The site on this 4'-phosphopantetheinyl transferase domain-containing protein from Apiospora poses a problem of mixed chemistry. Its helices present isoleucine and phenylalanine side chains among several arginines, a lysine and a few acids, so a binder has to cover nonpolar surface while accommodating the charges around it. Nothing described here has been made or assayed; both the structures and the effects on binding are predictions.

The target sequence is: MSHLGLGNDICHIPRIYRILTSCHAQRFIARVLTAEERSEPRPRALLQCIPPRSSSRVDQSDAPWATGASDNRIPNVWNAAVFMAGRFAAKEAAIKAHSSRRLTFEDIRILRTRPAARPLSVSNGEEKEAEGGDAATNDAALSSGPPVAVIKGYPPGQPDTTAMLSISHDGDYAAAVCLSVQGVP

The starting design is a 70-residue minibinder: DDDPDYLVPWIRASDADAVDDDDVADLSDMLGGVEPLRRFARAFLRNPGRDTYFARRVSRRLRRVLARLQ

The two are predicted to dock like this:
Amino acid sequence: MSHLGLGNDICHIPRIYRILTSCHAQRFIARVLTAEERSEPRPRALLQCIPPRSSSRVDQSDAPWATGASDNRIPNVWNAAVFMAGRFAAKEAAIKAHSSRRLTFEDIRILRTRPAARPLSVSNGEEKEAEGGDAATNDAALSSGPPVAVIKGYPPGQPDTTAMLSISHDGDYAAAVCLSVQGVP
Amino acid sequence: DDDPDYLVPWIRASDADAVDDDDVADLSDMLGGVEPLRRFARAFLRNPGRDTYFARRVSRRLRRVLARLQ
């Protein structure tokens, strides 16, 4: 018999945005993302480029992507909030899907199984220009499939497991669903 | 700032039930002082919100914050 764990979560992006405009933004990022996640090129680009601290303006190539939303939002910080809200919702969903364990955000890594990133991809997943060379086929867009959750093995020494994820954004909300598959040790 | 629970994601992102002085300091800084933090914690504990799965974790953490503010 199969045994499945299912979890979902909805995250209000403006709440994340408000945290990311505060001096506590980096500590929040460290609480939600593992060190491995923060070191990956795409998360680094979204988070370094967008909350550039007191260094200088982000008016260079960080020009706001046209979200068409609020005029009172800093566009590159908003894009970071969209990204972080998706990861927050995904990890919350994964925690709910693994109710027999007491997972923390540190126990979960979100990986995307997309092909190697295009040189120009700087979006948080809402960028409409996902593939440069293969836009005509749309199969390249399909190869950018949903992310997966990698769950740290327990007890120590056991292999990590994976769970399926789906993450969506609409308006001021990010939502995620996580499905864990039983019959794996 | 019409969302009284904007700090809930910060509190939910904490990975343990333990609360240390750095956690209290962070929350106090974000809320503009110890008294605003105390008010927030008491208000949340009276009405923990709609997502009961995580409301217990947040409530437990806020009770420990209040205890440290003694």

The first mutant carries p.Pro9Ala, in helix 1 of the binder, where the proline rests against the target's Arg15, Ile16, Phe28 and Phe88. Binding to the target under this change is predicted to be severely impaired. No reliable bound arrangement emerges, which suggests that the ring fills this largely nonpolar patch in a way a methyl group cannot.

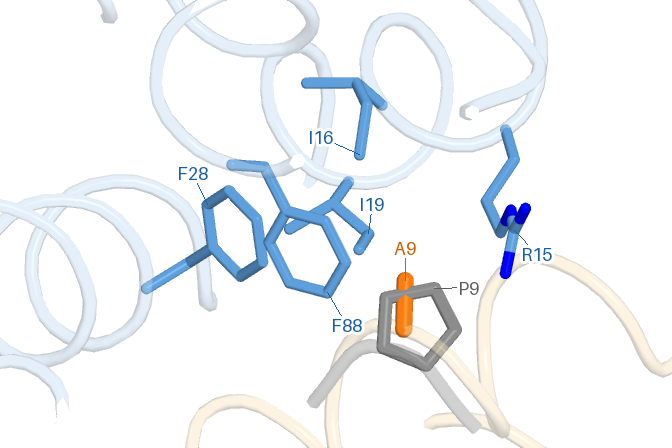
The p.Pro9Ala change beside target Arg15, Ile16, Phe28 and Phe88, with the old side chain gray, the new one orange and target residues blue. Only one of the repeated predictions is pictured each time, with dashes for its possible hydrogen bonds; a bond that most other predictions lack is treated as absent in the text.

Next comes p.Asp1Trp + p.Trp10Glu. The binder's Asp1 only grazes target Arg18, whereas its Trp10 lies across target Ile19, His24, Arg27, Phe28 and Arg31. In this mutant, predicted recognition is far poorer than in the starting design, and the binder cannot be placed with confidence. Losing the broad aromatic contact is the likelier cause, though the two changes are not separated.

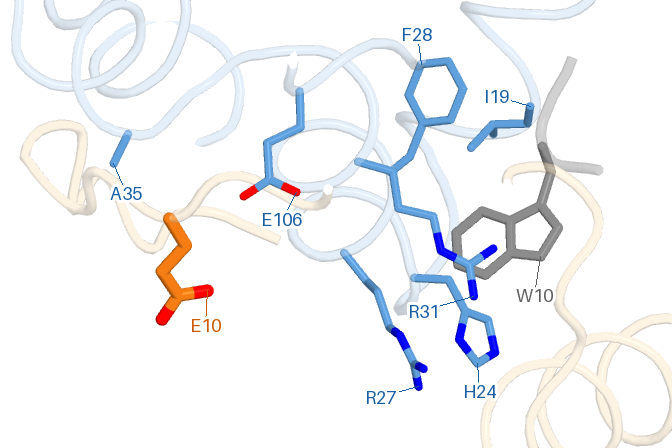
The p.Trp10Glu change, laid onto the earlier design's pose, among target Ile19, His24, Arg27, Phe28 and Arg31.

In p.Tyr6Gln + p.Asp17Trp, the binder exchanges a helix 1 ring lying on target Arg18 and a loop carboxylate paired with target Arg102. What the pair produces is weaker predicted binding. Gln6 merely brushes target Arg18 and Ile19, Trp17 leans on Arg102, and binder Asp3 loses its salt bridge to target Arg15. Reduced packing or lost charge pairing could each be responsible.

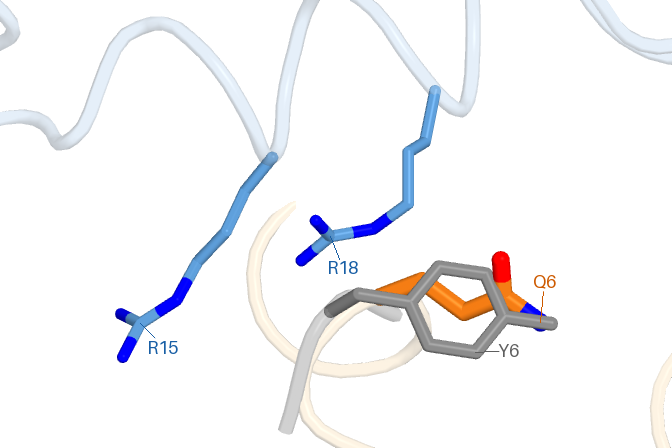
The p.Tyr6Gln change with target Arg15 and Arg18.

With p.Ala13Trp, an indole replaces a helix 1 methyl group that sits against target Phe28 and Arg31. Modelled binding worsens sharply, leaving no dependable picture of the complex. The helix probably approaches the target too closely here to admit so large a side chain.

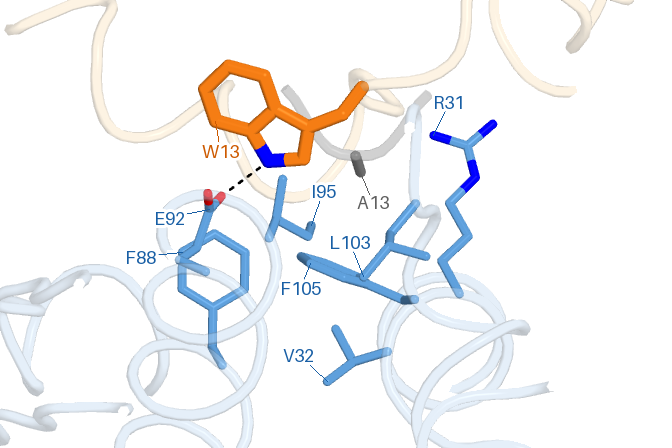
The p.Ala13Trp change amid target Arg31, Val32, Phe88, Glu92, Ile95 and Phe105.

The p.Asp3Arg mutant reverses the charge of a binder loop residue that forms a salt bridge with target Arg15. Expected affinity declines from that of the starting design. Arg3 finds no lasting partner, and binder Trp10 and Asp29 both lose touch with target His24. The original ion pair may help to hold this end of the binder in place.

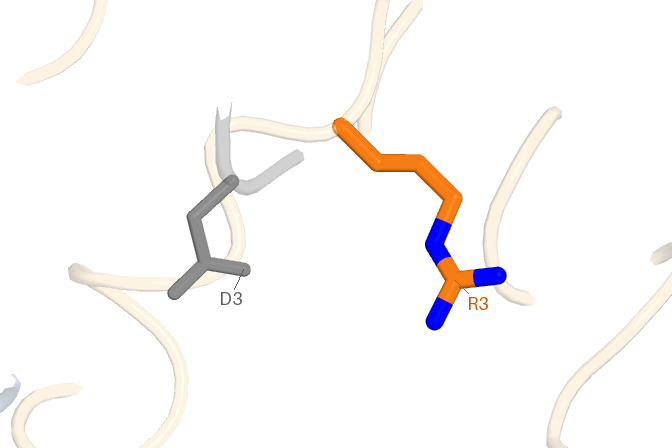
The p.Asp3Arg change, with the old binder laid onto the new pose and no target residue near enough to draw.

In helix 1, p.Arg12Tyr replaces an arginine that lies against target Phe88 and pairs with target Glu92. Binding under this change is predicted to be impaired. The tyrosine keeps both neighbours, hydrogen-bonds to Glu92 and reaches target Phe105, while binder Asp3 loses its salt bridge. Extra packing and a neutral hydrogen bond seem a poor exchange for the positive charge.

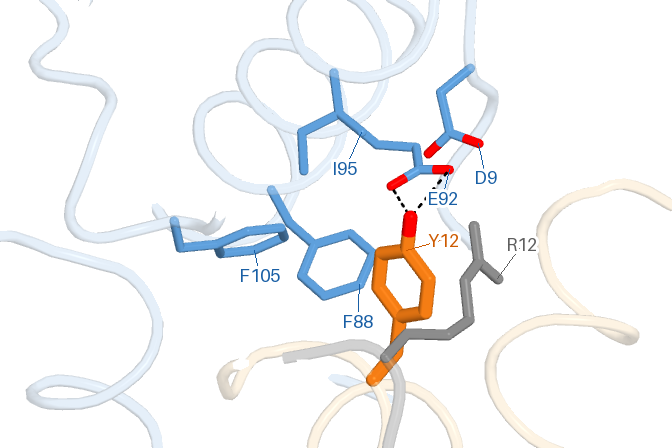
The p.Arg12Tyr change near target Phe88, Glu92 and Phe105.

The p.Tyr6Asp mutant puts a carboxylate where the binder's ring meets target Arg18. Computed recognition is much poorer than in the starting design, and no convincing complex forms in the model. An acid may look a natural partner for arginine, but this contact probably depends on a broad ring lying along the side chain.

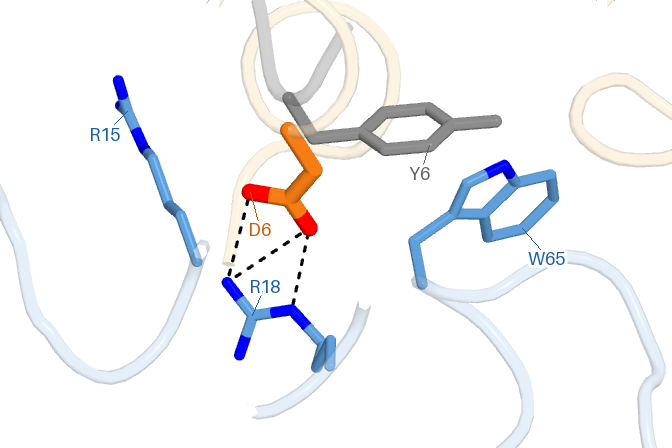
The p.Tyr6Asp change with target Arg15, Arg18 and Trp65.

Over in binder helix 2, p.Met30Phe alters a residue touching target His24. The result is essentially unaltered predicted binding, so the methionine stays. Phe30 meets the same histidine, suggesting that either nonpolar side chain can supply this contact.

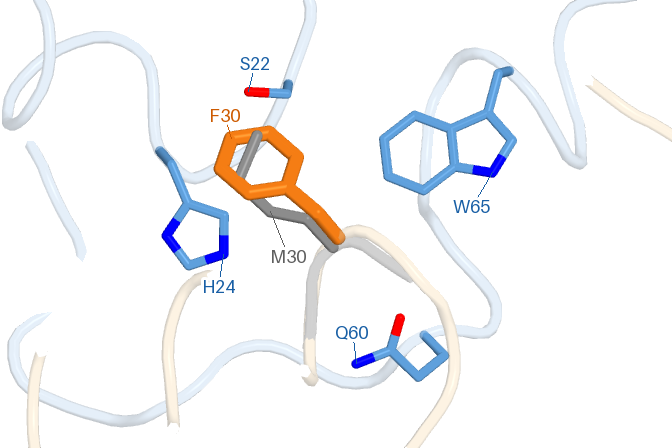
The p.Met30Phe change near target Ser22, His24, Gln60 and Trp65, with the old binder laid onto the new pose.

With p.Asp3Tyr, the binder's acidic partner for target Arg15 becomes a neutral aromatic. Predicted binding worsens. Tyr3 makes no persistent contact, and a new salt bridge from binder Asp5 to target Arg18 evidently does not compensate. Since arginine and tyrosine both fall short here, the missing carboxylate is the simplest explanation.

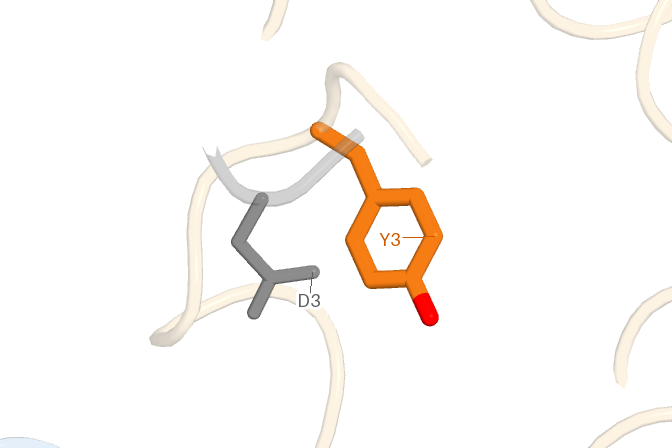
The p.Asp3Tyr change, with the old binder laid onto the new pose and no target residue within drawing range.

The p.Trp10Tyr + p.Asp22Glu mutant shrinks the ring spanning target Ile19, His24, Arg27, Phe28 and Arg31, and lengthens a helix 2 acid that scarcely reaches Arg27. Predicted recognition is improved over the starting design, and both changes are carried forward. Tyr10 keeps the tryptophan's neighbours, Glu22 forms salt bridges with target Arg27 and Arg53, and binder Tyr6 gains contact with target Arg15 and Ile19. Either the smaller ring or the longer acid could be helping.

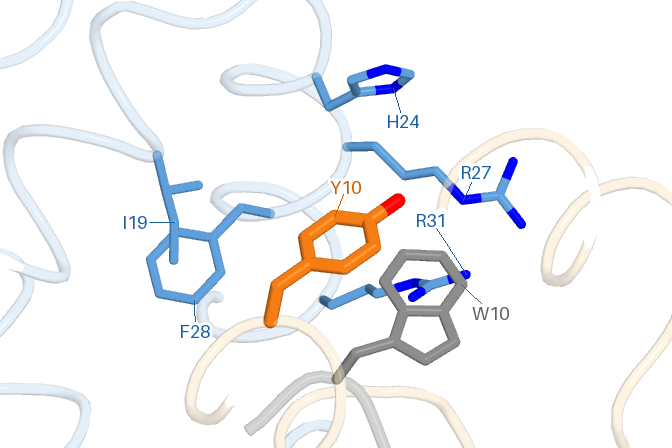
The p.Trp10Tyr change among target Ile19, His24, Arg27, Phe28 and Arg31.

On that background, p.Asp3Gln + p.Glu22Asp neutralizes the partner of target Arg15 and shortens the partner of target Arg27 and Arg53. Binding under these changes is predicted to be greatly impaired relative to the best design so far. Neither new residue holds a steady contact. Losing salt bridges in two places plausibly explains the drop, though the share of each is unknown.

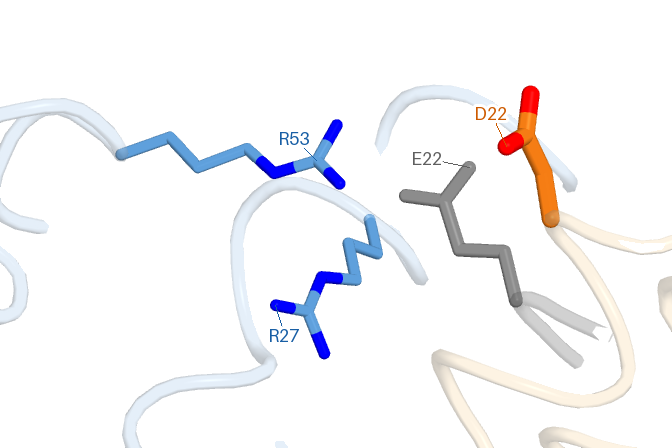
The p.Glu22Asp change with target Arg27 and Arg53.

Two binder arginines go in p.Arg12Leu + p.Arg57Met: Arg12 touches target Phe88 and pairs with target Glu92, while Arg57, in helix 4, sits near the like charge of target Arg102. Modelled recognition is poorer than in the best design so far. Leu12 retains only Phe88, and Met57 has no stable partner. Any relief from repulsion seems outweighed by the lost salt bridge, consistent with the earlier tyrosine at position 12, although Met57 may contribute.

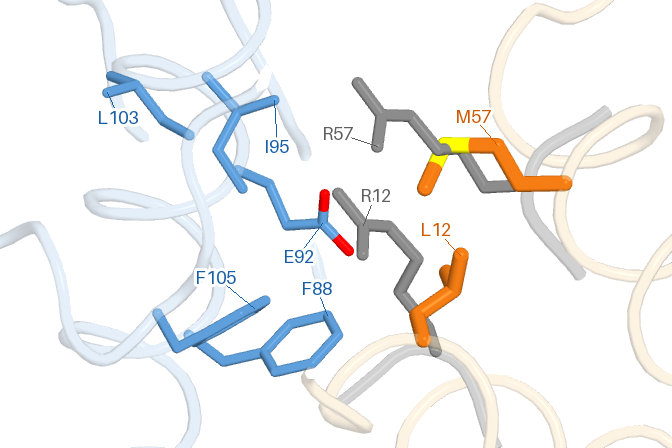
The p.Arg12Leu + p.Arg57Met changes with target Phe88, Glu92, Ile95, Leu103 and Phe105.

In the loop after binder helix 1, p.Ser14Trp enlarges a residue that now only skims target Arg31. This produces tighter predicted binding, and the change is kept. Trp14 lies against Arg31, binder Arg12 gains a salt bridge to target Asp9, and binder Tyr10 gives up target Arg27 and Arg31. An indole face suits an arginine's flat, charged end, and the loop presumably has room that position 13 lacks.

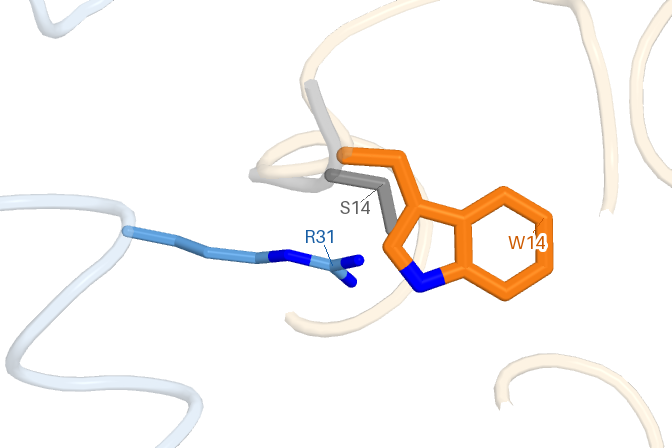
The p.Ser14Trp change beside target Arg31.

The p.Tyr10Phe + p.Glu22Asp mutant removes the hydroxyl from a ring touching target Ile19, His24 and Phe28, and shortens the acid paired with target Arg27. Computed binding holds about level, and neither change is adopted. Phe10 keeps the same neighbours, while Asp22 hardly reaches Arg27. Unless the changes offset each other, neither the hydroxyl nor the longer acid appears essential here, which casts more suspicion on Gln3 in the earlier pairing.

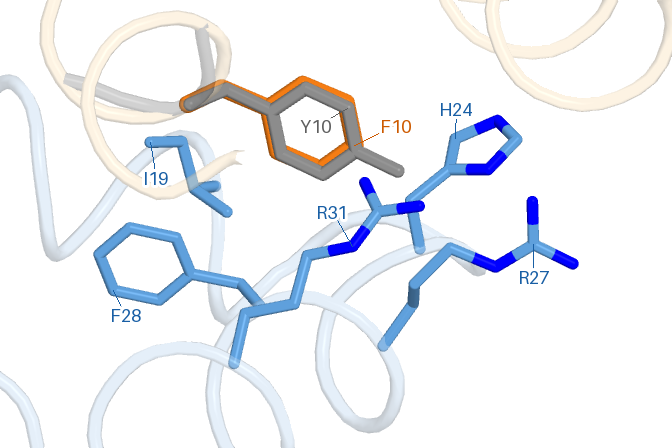
The p.Tyr10Phe change among target Ile19, His24, Arg27, Phe28 and Arg31.

In binder helix 4, p.Arg61Tyr replaces a residue with no consistent target contact. Expected affinity falls far below that of the best design so far. The tyrosine makes no steady contact either; elsewhere, binder Pro9 loses target Ile19, and binder Asp15 and Asp17 pair with target Arg102. These shifts do not explain so large a loss.

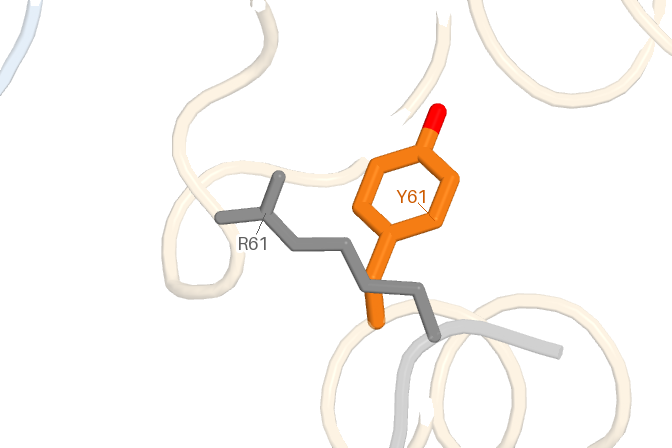
The p.Arg61Tyr change, with no target residue close enough to be drawn.

With p.Tyr6Trp, the binder ring lying on target Arg15, Arg18 and Ile19 grows larger. Binding under this change is predicted to be improved, and it joins the best design so far. Trp6 covers Arg18 and Ile19, binder Asp3 settles against Arg15, and binder Met30 reaches target Ile19 and Ser22. A broad aromatic face probably suits this part-charged, part-aliphatic surface, in keeping with the poorer mutants carrying glutamine or aspartate here.

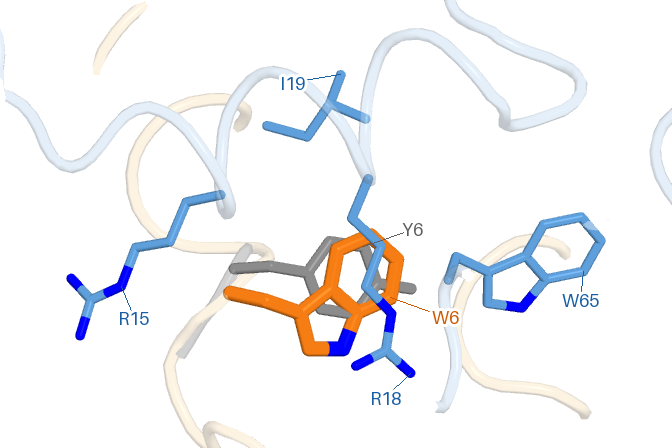
The p.Tyr6Trp change with target Arg15, Arg18, Ile19 and Trp65.

The p.Phe54His + p.Arg61Tyr mutant alters two residues of binder helix 4: Phe54 rests on target Glu92 and Lys96, and Arg61 still has no regular partner on the target. Predicted recognition is far poorer than in the best design so far. His54 makes only glancing contact with target Asp9, Glu92 and Lys96, and Tyr61 remains unengaged. Lost packing may matter, but p.Arg61Tyr was already very costly alone, so the histidine cannot be assigned the blame.

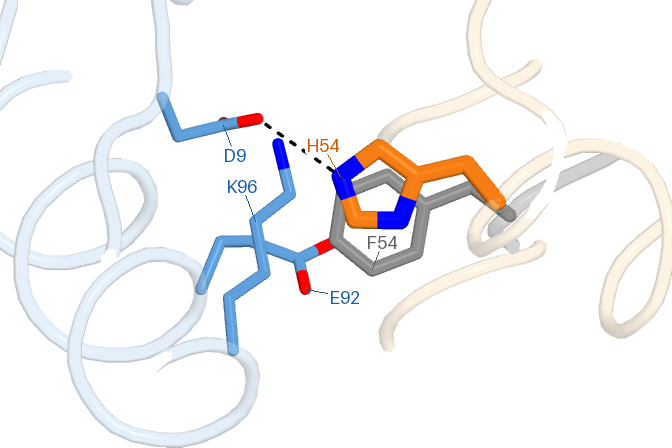
The p.Phe54His change near target Asp9, Glu92 and Lys96.

The p.Pro9Ala change now returns, on a background where the proline contacts target Arg15, Ile16, Ile19 and Phe88. What it produces is much weaker predicted binding. This time the complex can be modelled, and Ala9 only brushes target Ile19, Phe28 and Phe88. That supports the idea that the ring fills this patch, although proline may also shape the helix.

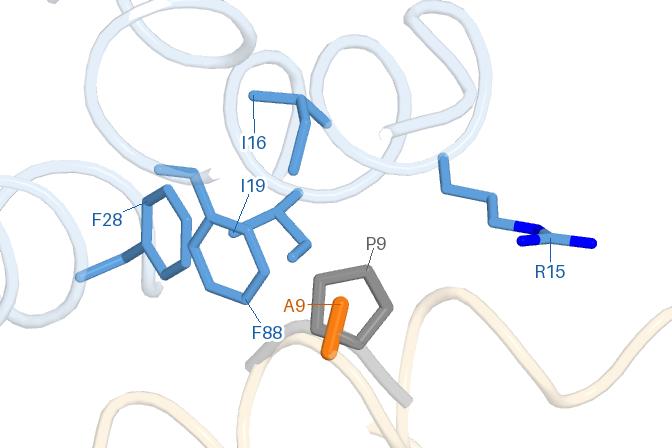
The p.Pro9Ala change among target Arg15, Ile16, Ile19, Phe28 and Phe88.

The best design overall carries p.Tyr6Trp + p.Trp10Tyr + p.Ser14Trp + p.Asp22Glu. It is predicted to bind far better than the starting design, with a confidently modelled interface.

Its sequence is: DDDPDWLVPYIRAWDADAVDDEDVADLSDMLGGVEPLRRFARAFLRNPGRDTYFARRVSRRLRRVLARLQ

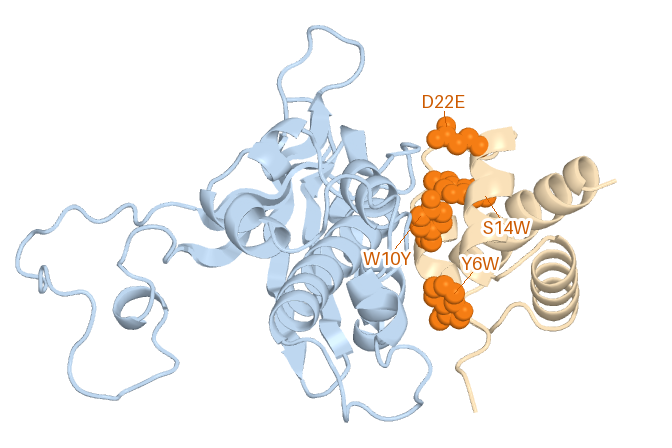
The whole final complex, with the target pale blue, the binder pale orange and the side chains that differ from the start as orange spheres.

The predictions favor a binder whose first helix fits closely over the target's Ile16, Ile19, Phe28 and Phe88. That means proline at binder position 9, a small residue such as alanine at 13, and an aromatic ring at 10, where tyrosine and phenylalanine both appear serviceable. Tryptophan is favored at 6 and 14, lying against target Arg18 and Arg31 respectively.

Around this core, the predictions favor matched charges. Binder Asp3 pairs with target Arg15, and binder Arg12 with target Asp9 and Glu92. The binder's acids at 22, 23 and 26 gather around target Arg27, although the length of the one at 22 seems negotiable. Binder position 30 accepts methionine or phenylalanine beside target His24, and binder Phe54 covers target Glu92 and Lys96, though its contribution is never isolated.

The models argue against bulk at binder position 13, trimming the proline at 9, exchanging the rings at 6 or 10 for acids, and removing the charges at 3 or 12. They also disfavor tyrosine in place of binder Arg61, a reminder that a residue with no steady target contact is not necessarily free to change.